Reshaping a nanobody against a Nitrososphaera Roadblock/LAMTOR2 domain-containing protein

An asparagine in a loop marks the polar edge of this site on the Roadblock/LAMTOR2 domain-containing protein from Nitrososphaera, beside a helix that displays leucine, isoleucine and valine. All structures and outcomes described here came from computation, and none was measured in an experiment.

Target sequence: MFSALQHSWCGGHKNMSSEFCKLVLDLDPGIRFAGIVETNGTIVAAEYRKDIVPLLDRSTLEISILQSVIRFATREILESELGKALYSITTYEKVKRATIPIHGDEQRLLLVSFDTTARPGPIIRKKIMPLIEERLS

Starting nanobody (VHH): QVKLEESGGGLVQAGRSLRLSCAASEHLDSLDGLGWFRQAPGKERESVAVIITIGDRTSYADSVKGRFTISRDNAKKTLYLQMNSLKPEDTAVYYCAALKEGVPTTLSWGQGTQVTVSS

Predicted complex (target, then binder):
């Protein structure tokens, strides 16, 4: 459901964020999707691995994005006691998904999905988080 | 399924203010996210402002920051959007939305209220 409207969004900013999402996809063959969203649910960029047919239609995608934003904000409430939330992983029967904060002038989230055979934890810690630090810090 | 009913739309001159209301069928603290979205003719629906009810955290689209304020009144089960310094670009149908986590998680929409800003 990522239409031409989303790809035409914010010209130059779309190009840099879309290129970052493509770099995330290239980190591991088990990565299916990478997207950047703002805390109001706005999609900044979204890229699928070439052969993936998206599992979610538009209305379900809207729910999924808003859930990710809400759940991450809930975890931030505990940061004074537990430290910064680094990422979260949800494992479904057909897909594994992760939410990873991107720090900057405005809070953003990196949303990633994985094949069920992938191991998201190591991919996030050893590949994705270093890429975020290198390119977006 | 939570029911949402918007009110307060209308025709208004640029530079003036308007307040939208959204009445919910249940207590707002039972909902996980509340928001205002808008759809202008020929455009996709876009997020305007969101409250995450736990912690009362708000987020705004860049195009409305400093001009619009989302708020709520739990006693009245009502979500508000205060729209100041209105511009013709704000012309759209405005929708109230509520997300309730559960099995299944639901996203409910109101019917929409038209806001038209004349120059």
């Amino acid at each position: 459901m990522f239409s031409a409207l989303q790809h035409s969004w914010c010209g130059g900013h779309k190009n840099m964020s879309s290129e970052f999402c493509k770099l995330v996809l290239d980190l591991d063959p088990g990565i299916r999707f990478a997207g950047i969203v703002e805390t109001n649910g706005t999609i900044v960029a979204a890229e699928y691995r070439k052969d993936i047919v998206p599992l979610l239609d538009r209305s379900t995608l809207e729910i999924s994005i808003l859930q990710s934003v809400i759940r991450f904000a809930t975890r931030e409430i505990l940061e004074s006691e537990l430290g910064k939330a680094l990422y979260s992983i949800t494992t479904y029967e057909k897909v594994k998904r992760a939410t990873i904060p991107i720090h900057g002038d405005e809070q953003r989230l990196l949303l990633v999905s994985f094949d069920t055979t992938a191991r998201p934890g190591p991919i996030i810690r050893k590949k994705i988080m270093p890429l975020i630090e290198e390119r977006l810090s | 399924q939570v029911k949402l009913e918007e009110s307060g739309g209308g025709l208004v001159q640029a530079g003036r203010s308007l307040r939208l209301s959204c009445a919910a069928s249940e207590h707002l603290d039972s909902l996980d996210g509340l928001g205002w979205f808008r759809q202008a003719p020929g455009k996709e629906r876009e997020s305007v402002a969101v409250i995450i009810t736990i912690g009362d955290r708000t987020s705004y689209a860049d195009s409305v920051k400093g001009r619009f304020t989302i708020s709520r009144d739990n006693a009245k089960k009502t979500l508000y959007l205060q729209m100041n310094s209105l511009k013709p670009e704000d012309t759209a149908v405005y929708y109230c939305a509520a997300l309730k986590e559960g099995v299944p998680t639901t996203l409910s929409w109101g019917q929409g209220t038209q806001v038209t800003v004349s120059s």

Residues are numbered sequentially along each chain, without an antibody scheme. At the start, binder CDR3 residues L99, T105 and L107 covered the target helix between E62 and I70, while E101 formed a salt bridge with target R71. CDR2 reached farther along the helix and also touched the target loop at T39 and N40. Each mutant was made from the current lead and compared with it.

1. V103P left performance in silico about the same. Neither valine nor proline at this CDR3 position made a lasting contact with the target, so there was probably little to gain or lose. The starting design remained the current lead.

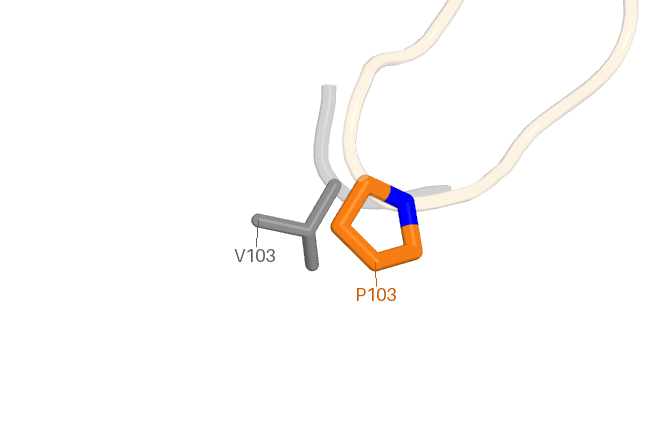
V103P, with no target residue near enough to draw; close-ups show old side chains in gray, new ones in orange and target residues in blue. The close-ups each come from a single predicted structure, whose polar contacts are dashed; the text counts only contacts that most of the models share.

2. The CDR2 mutant carrying I52L and I54Y underperformed badly in silico. I52 had rested against target V69, I70 and A73, and I54 against T74 and I77. The mutant could not be placed reliably. Altered branching and a bulky ring may have spoiled the hydrophobic fit, but their effects could not be separated.

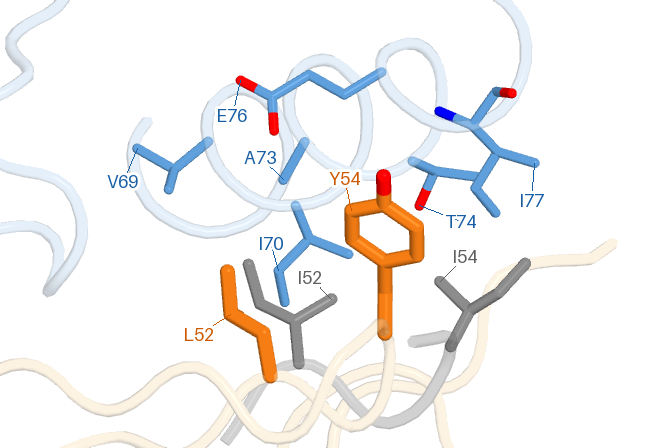
I52L and I54Y with target V69, I70, A73, T74, E76 and I77.

3. T105S, in CDR3, underperformed in silico. Threonine had packed against target I63 and Q67 and hydrogen-bonded to Q67, whereas serine only grazed Q67 and R71. Binder L99 also lost target I63, and binder L107 lost L66, suggesting that threonine's methyl group helped seat the loop.

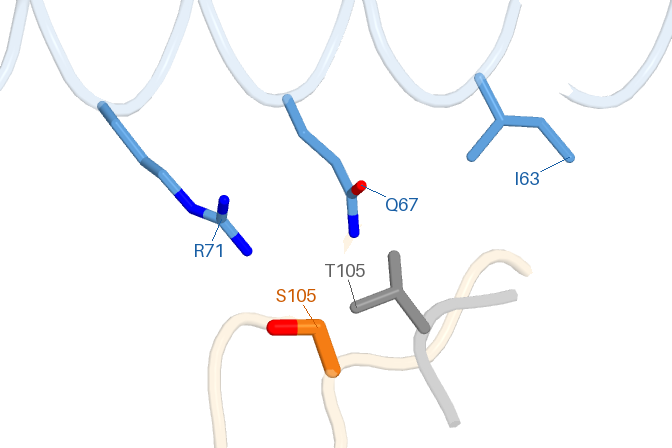
T105S with target I63, Q67 and R71.

4. With I54D alone, the design underperformed in silico. A carboxylate replaced the CDR2 side chain that had lain against target T74 and I77. Charge is plausibly unwelcome on this largely nonpolar patch, although no dependable pose emerged to show it.

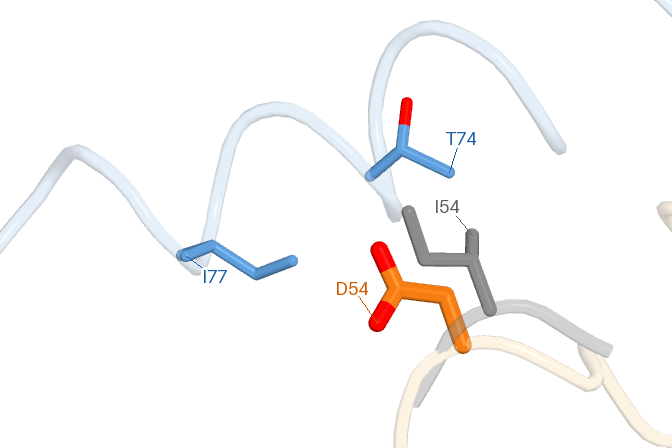
I54D with target T74 and I77.

5. L31F and G33L, both in CDR1, together outperformed the current lead in silico. Position 31 had no stable target contact before or after. G33 had only brushed target I70, whereas leucine packed against L66 and I70. This added hydrophobic cover probably outweighed the packing lost by binder I52, L99 and T105 on target V69, I63 and Q67, respectively, though neither mutation was tested alone. Both were carried forward.

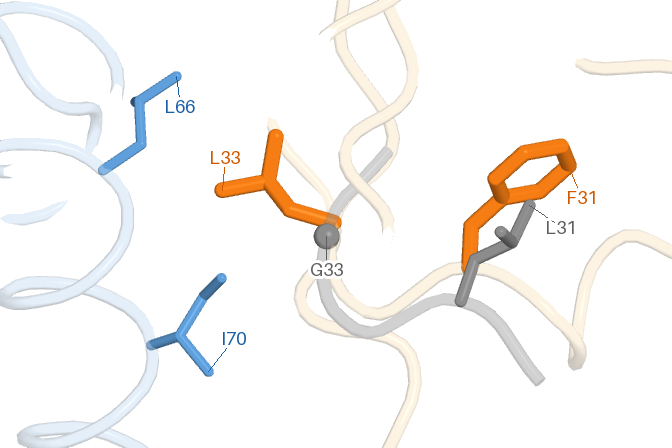
G33L and L31F with target L66 and I70.

6. Combining the reversion F31L with T105L gave a mutant that underperformed in silico. Position 31 still had no steady contact. L105 packed against target I63 and Q67 but lacked threonine's hydrogen bond to Q67, and binder I52 and L107 lost target I70 and E62, respectively. Serine had lost that bond too, which hints at its value, although the reversion may have contributed.

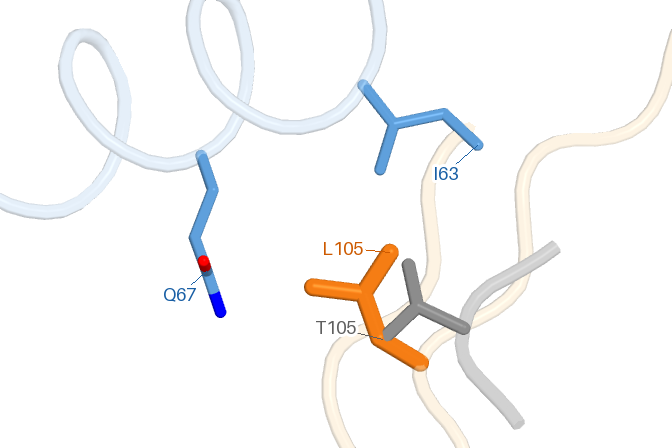
T105L with target I63 and Q67.

7. L99V roughly matched the current lead in silico and was not kept. The smaller CDR3 side chain retained target L66 and added I70, which binder E101 now also packed against. These extra contacts brought no clear benefit.

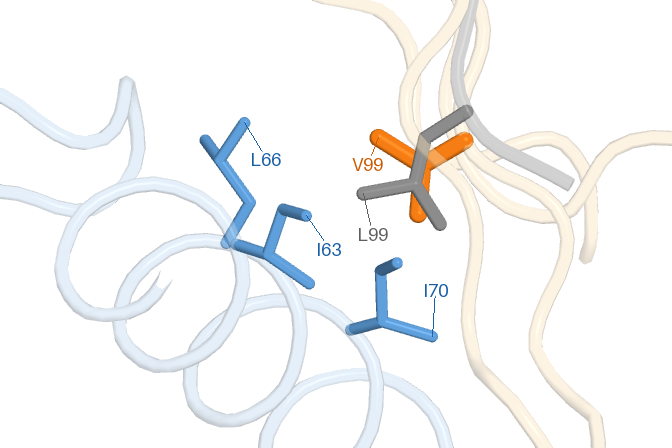
L99V with target I63, L66 and I70.

8. The mutant with D32H in CDR1 and L107V in CDR3 underperformed in silico. Histidine packed against target I70, which aspartate had scarcely reached. However, L107 had spanned target E62, I63 and L66, and valine kept only I63. Its shorter reach is a plausible cause, with histidine's share unresolved.

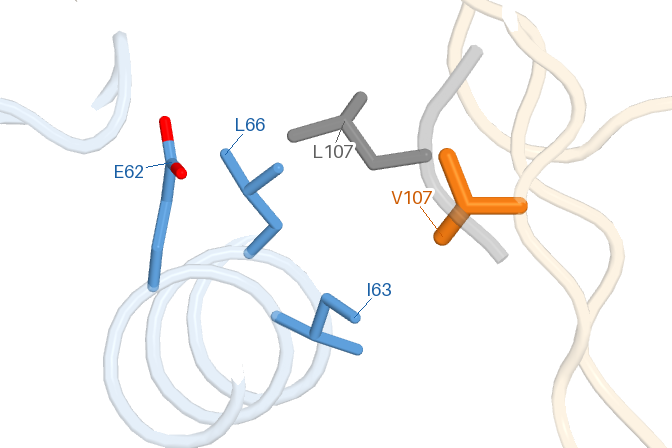
L107V with target E62, I63 and L66.

9. V103S made no appreciable difference in silico, and the current lead stood. Like valine and proline, serine formed no persistent target contact, so this CDR3 position appeared tolerant of quite different chemistry.

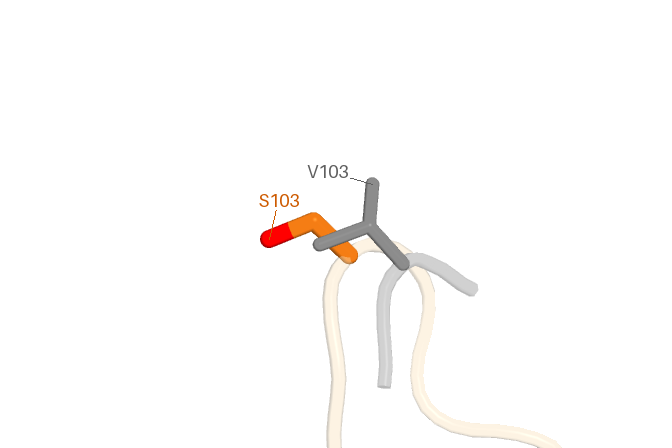
V103S, with no target residue close enough to show.

10. S59Y in CDR2, paired with L107F, underperformed by a wide margin in silico. Binder S59 had hydrogen-bonded to target T39 and the backbone of N40, while L107 had lain along the helix. No trustworthy pose was found for the mutant. Either aromatic ring could have crowded its part of the interface.

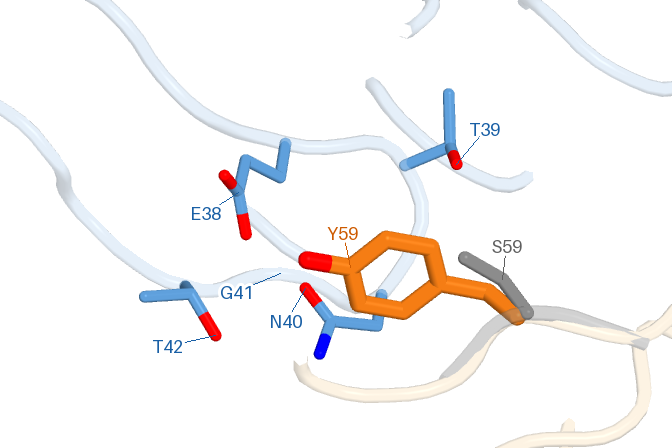
S59Y laid onto the earlier design's pose, with target E38, T39, N40, G41 and T42.

11. With I52L and E101W, the nanobody severely underperformed in silico. In the current lead, I52 packed against target I70 and A73, and E101 skimmed Q67, I70 and R71. The mutant's placement was too uncertain to assign contacts. Tryptophan added bulk and removed a negative charge near target R71, but the change at 52 may also have hurt.

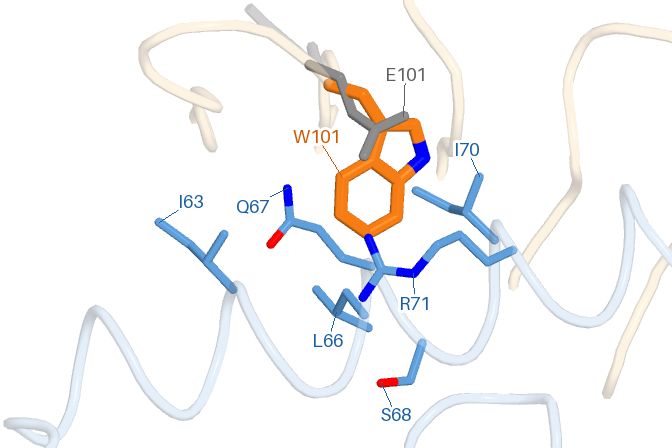
E101W laid onto the earlier design's pose, with target residues including Q67, I70 and R71.

12. I52L with I54L underperformed in silico. Binder L54 packed against target I77, which I54 had only lightly touched in the current lead, but L52 traded packing on I70 and A73 for glancing contacts. Binder L107 also lost target E62. Because leucine and isoleucine are isomers, the result suggests that shape mattered here beyond hydrophobicity.

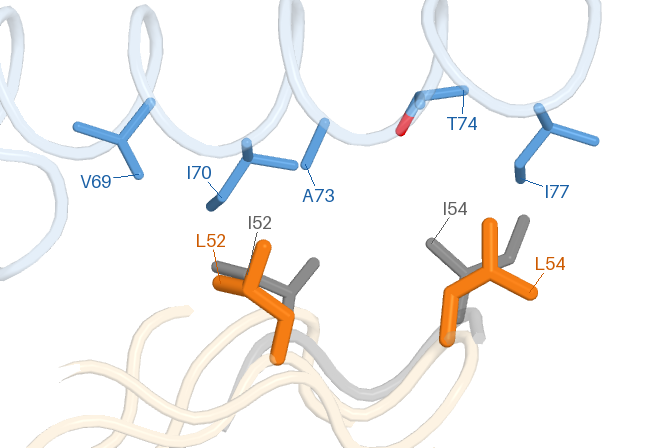
I52L and I54L with target V69, I70, A73, T74 and I77.

13. The CDR3 pair L99F and E101L underperformed sharply in silico. Phenylalanine extended position 99's contacts from target L66 to I63, Q67 and I70, and L101 settled against Q67 and I70. Despite some gains elsewhere, binder L33, I52 and T105 lost their packing on target L66, I70 and I63, respectively. The ring may have displaced its neighbors, or the charge near target R71 may have been missed.

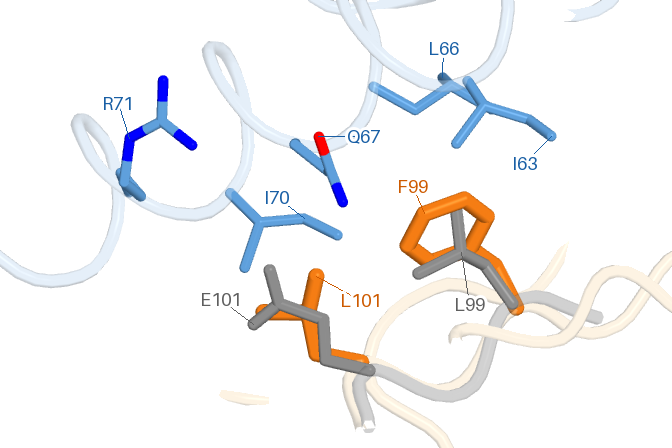
L99F and E101L with target I63, L66, Q67, I70 and R71.

14. On its own, L107I underperformed in silico. Like valine, isoleucine held target I63 but gave up E62 and L66, while binder T105 regained packing on Q67. Both replacements branch right beside the backbone, so leucine's more distant fork probably suited this stretch of helix better.

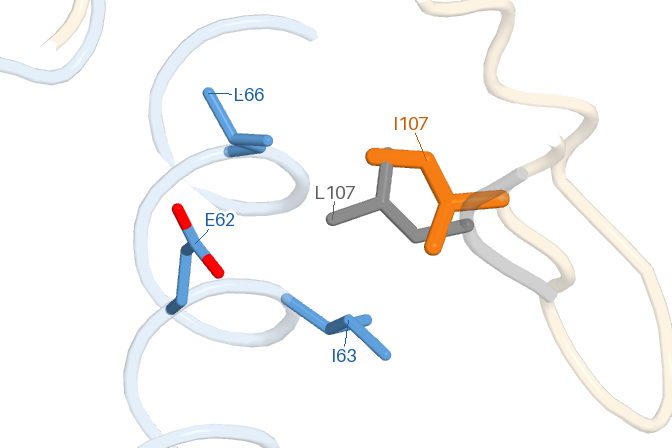
L107I with target E62, I63 and L66.

15. S59G outperformed the current lead by a large margin in silico. Serine's contacts with target T39 and N40 gave way to a hydrogen bond between the backbones of G59 and N40, and the pose shifted. In the binder framework, F37 gained packing on target S59 and I63, and E44 hydrogen-bonded to the backbone of target R58. Binder L33 let go of target I70, and binder S47 of N40. Removing the side chain probably let CDR2 approach the loop more closely. The mutation was carried forward.

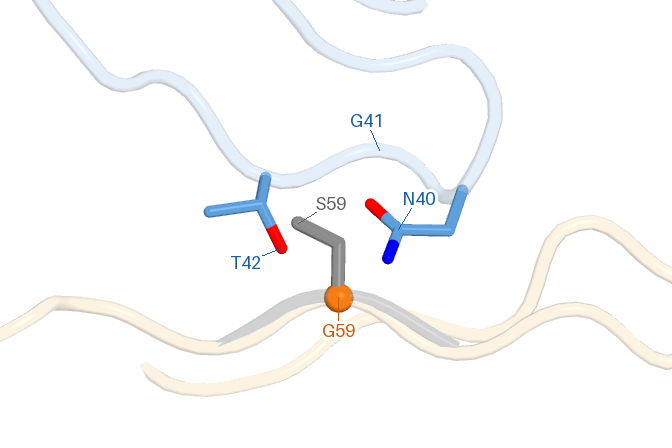
S59G, with the old binder laid onto the new pose beside target N40, G41 and T42.

16. L99Y together with E101Q underperformed in silico. In the shifted pose, L99 packed against target Q67 and E101 hydrogen-bonded to it. Tyrosine made both kinds of contact and reached I70 as well, but Q101 merely brushed I70 and R71. As in mutant 13, a ring at 99 came with loss of the charge at 101, so either could have been responsible.

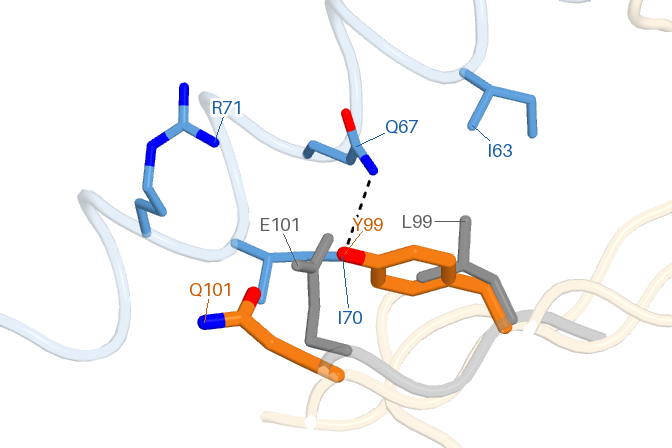
L99Y and E101Q with target I63, Q67, I70 and R71.

The best design overall was mutant 15, carrying L31F, G33L and S59G. It far outperformed the starting nanobody in silico, and its interface was predicted with confidence.

Final sequence: QVKLEESGGGLVQAGRSLRLSCAASEHLDSFDLLGWFRQAPGKERESVAVIITIGDRTGYADSVKGRFTISRDNAKKTLYLQMNSLKPEDTAVYYCAALKEGVPTTLSWGQGTQVTVSS

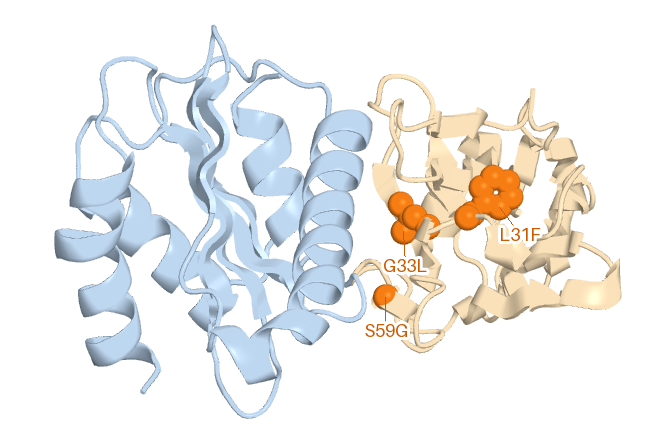
The final complex, with the target in pale blue, the binder in pale orange and side chains that differ from the start as orange spheres.

The predictions favor a binder that covers the target helix with well-shaped aliphatic side chains: leucine at 33 against L66 (introduced alongside F31), isoleucine at 52 against V69, and leucine at 107 against I63, joined there by framework F37 and W109. Near target Q67, they favor leucine at 99 and glutamate at 101. Before the pose shifted, valine also served at 99, threonine was preferred at 105, and position 103 was permissive.

At the target loop, the predictions favor glycine at binder position 59, with the backbones of T58 and G59 hydrogen-bonding to N40 and that of Y60 to T42. Polar framework residues complete the modelled interface, with E46 pairing with target R58 and S47 bonding to target E62. The changes to avoid are aspartate at 54, branching beside the backbone at 107 and, on the evidence of paired mutations only, leucine at 52 or aromatic rings at 54, 59, 99, 101 and 107.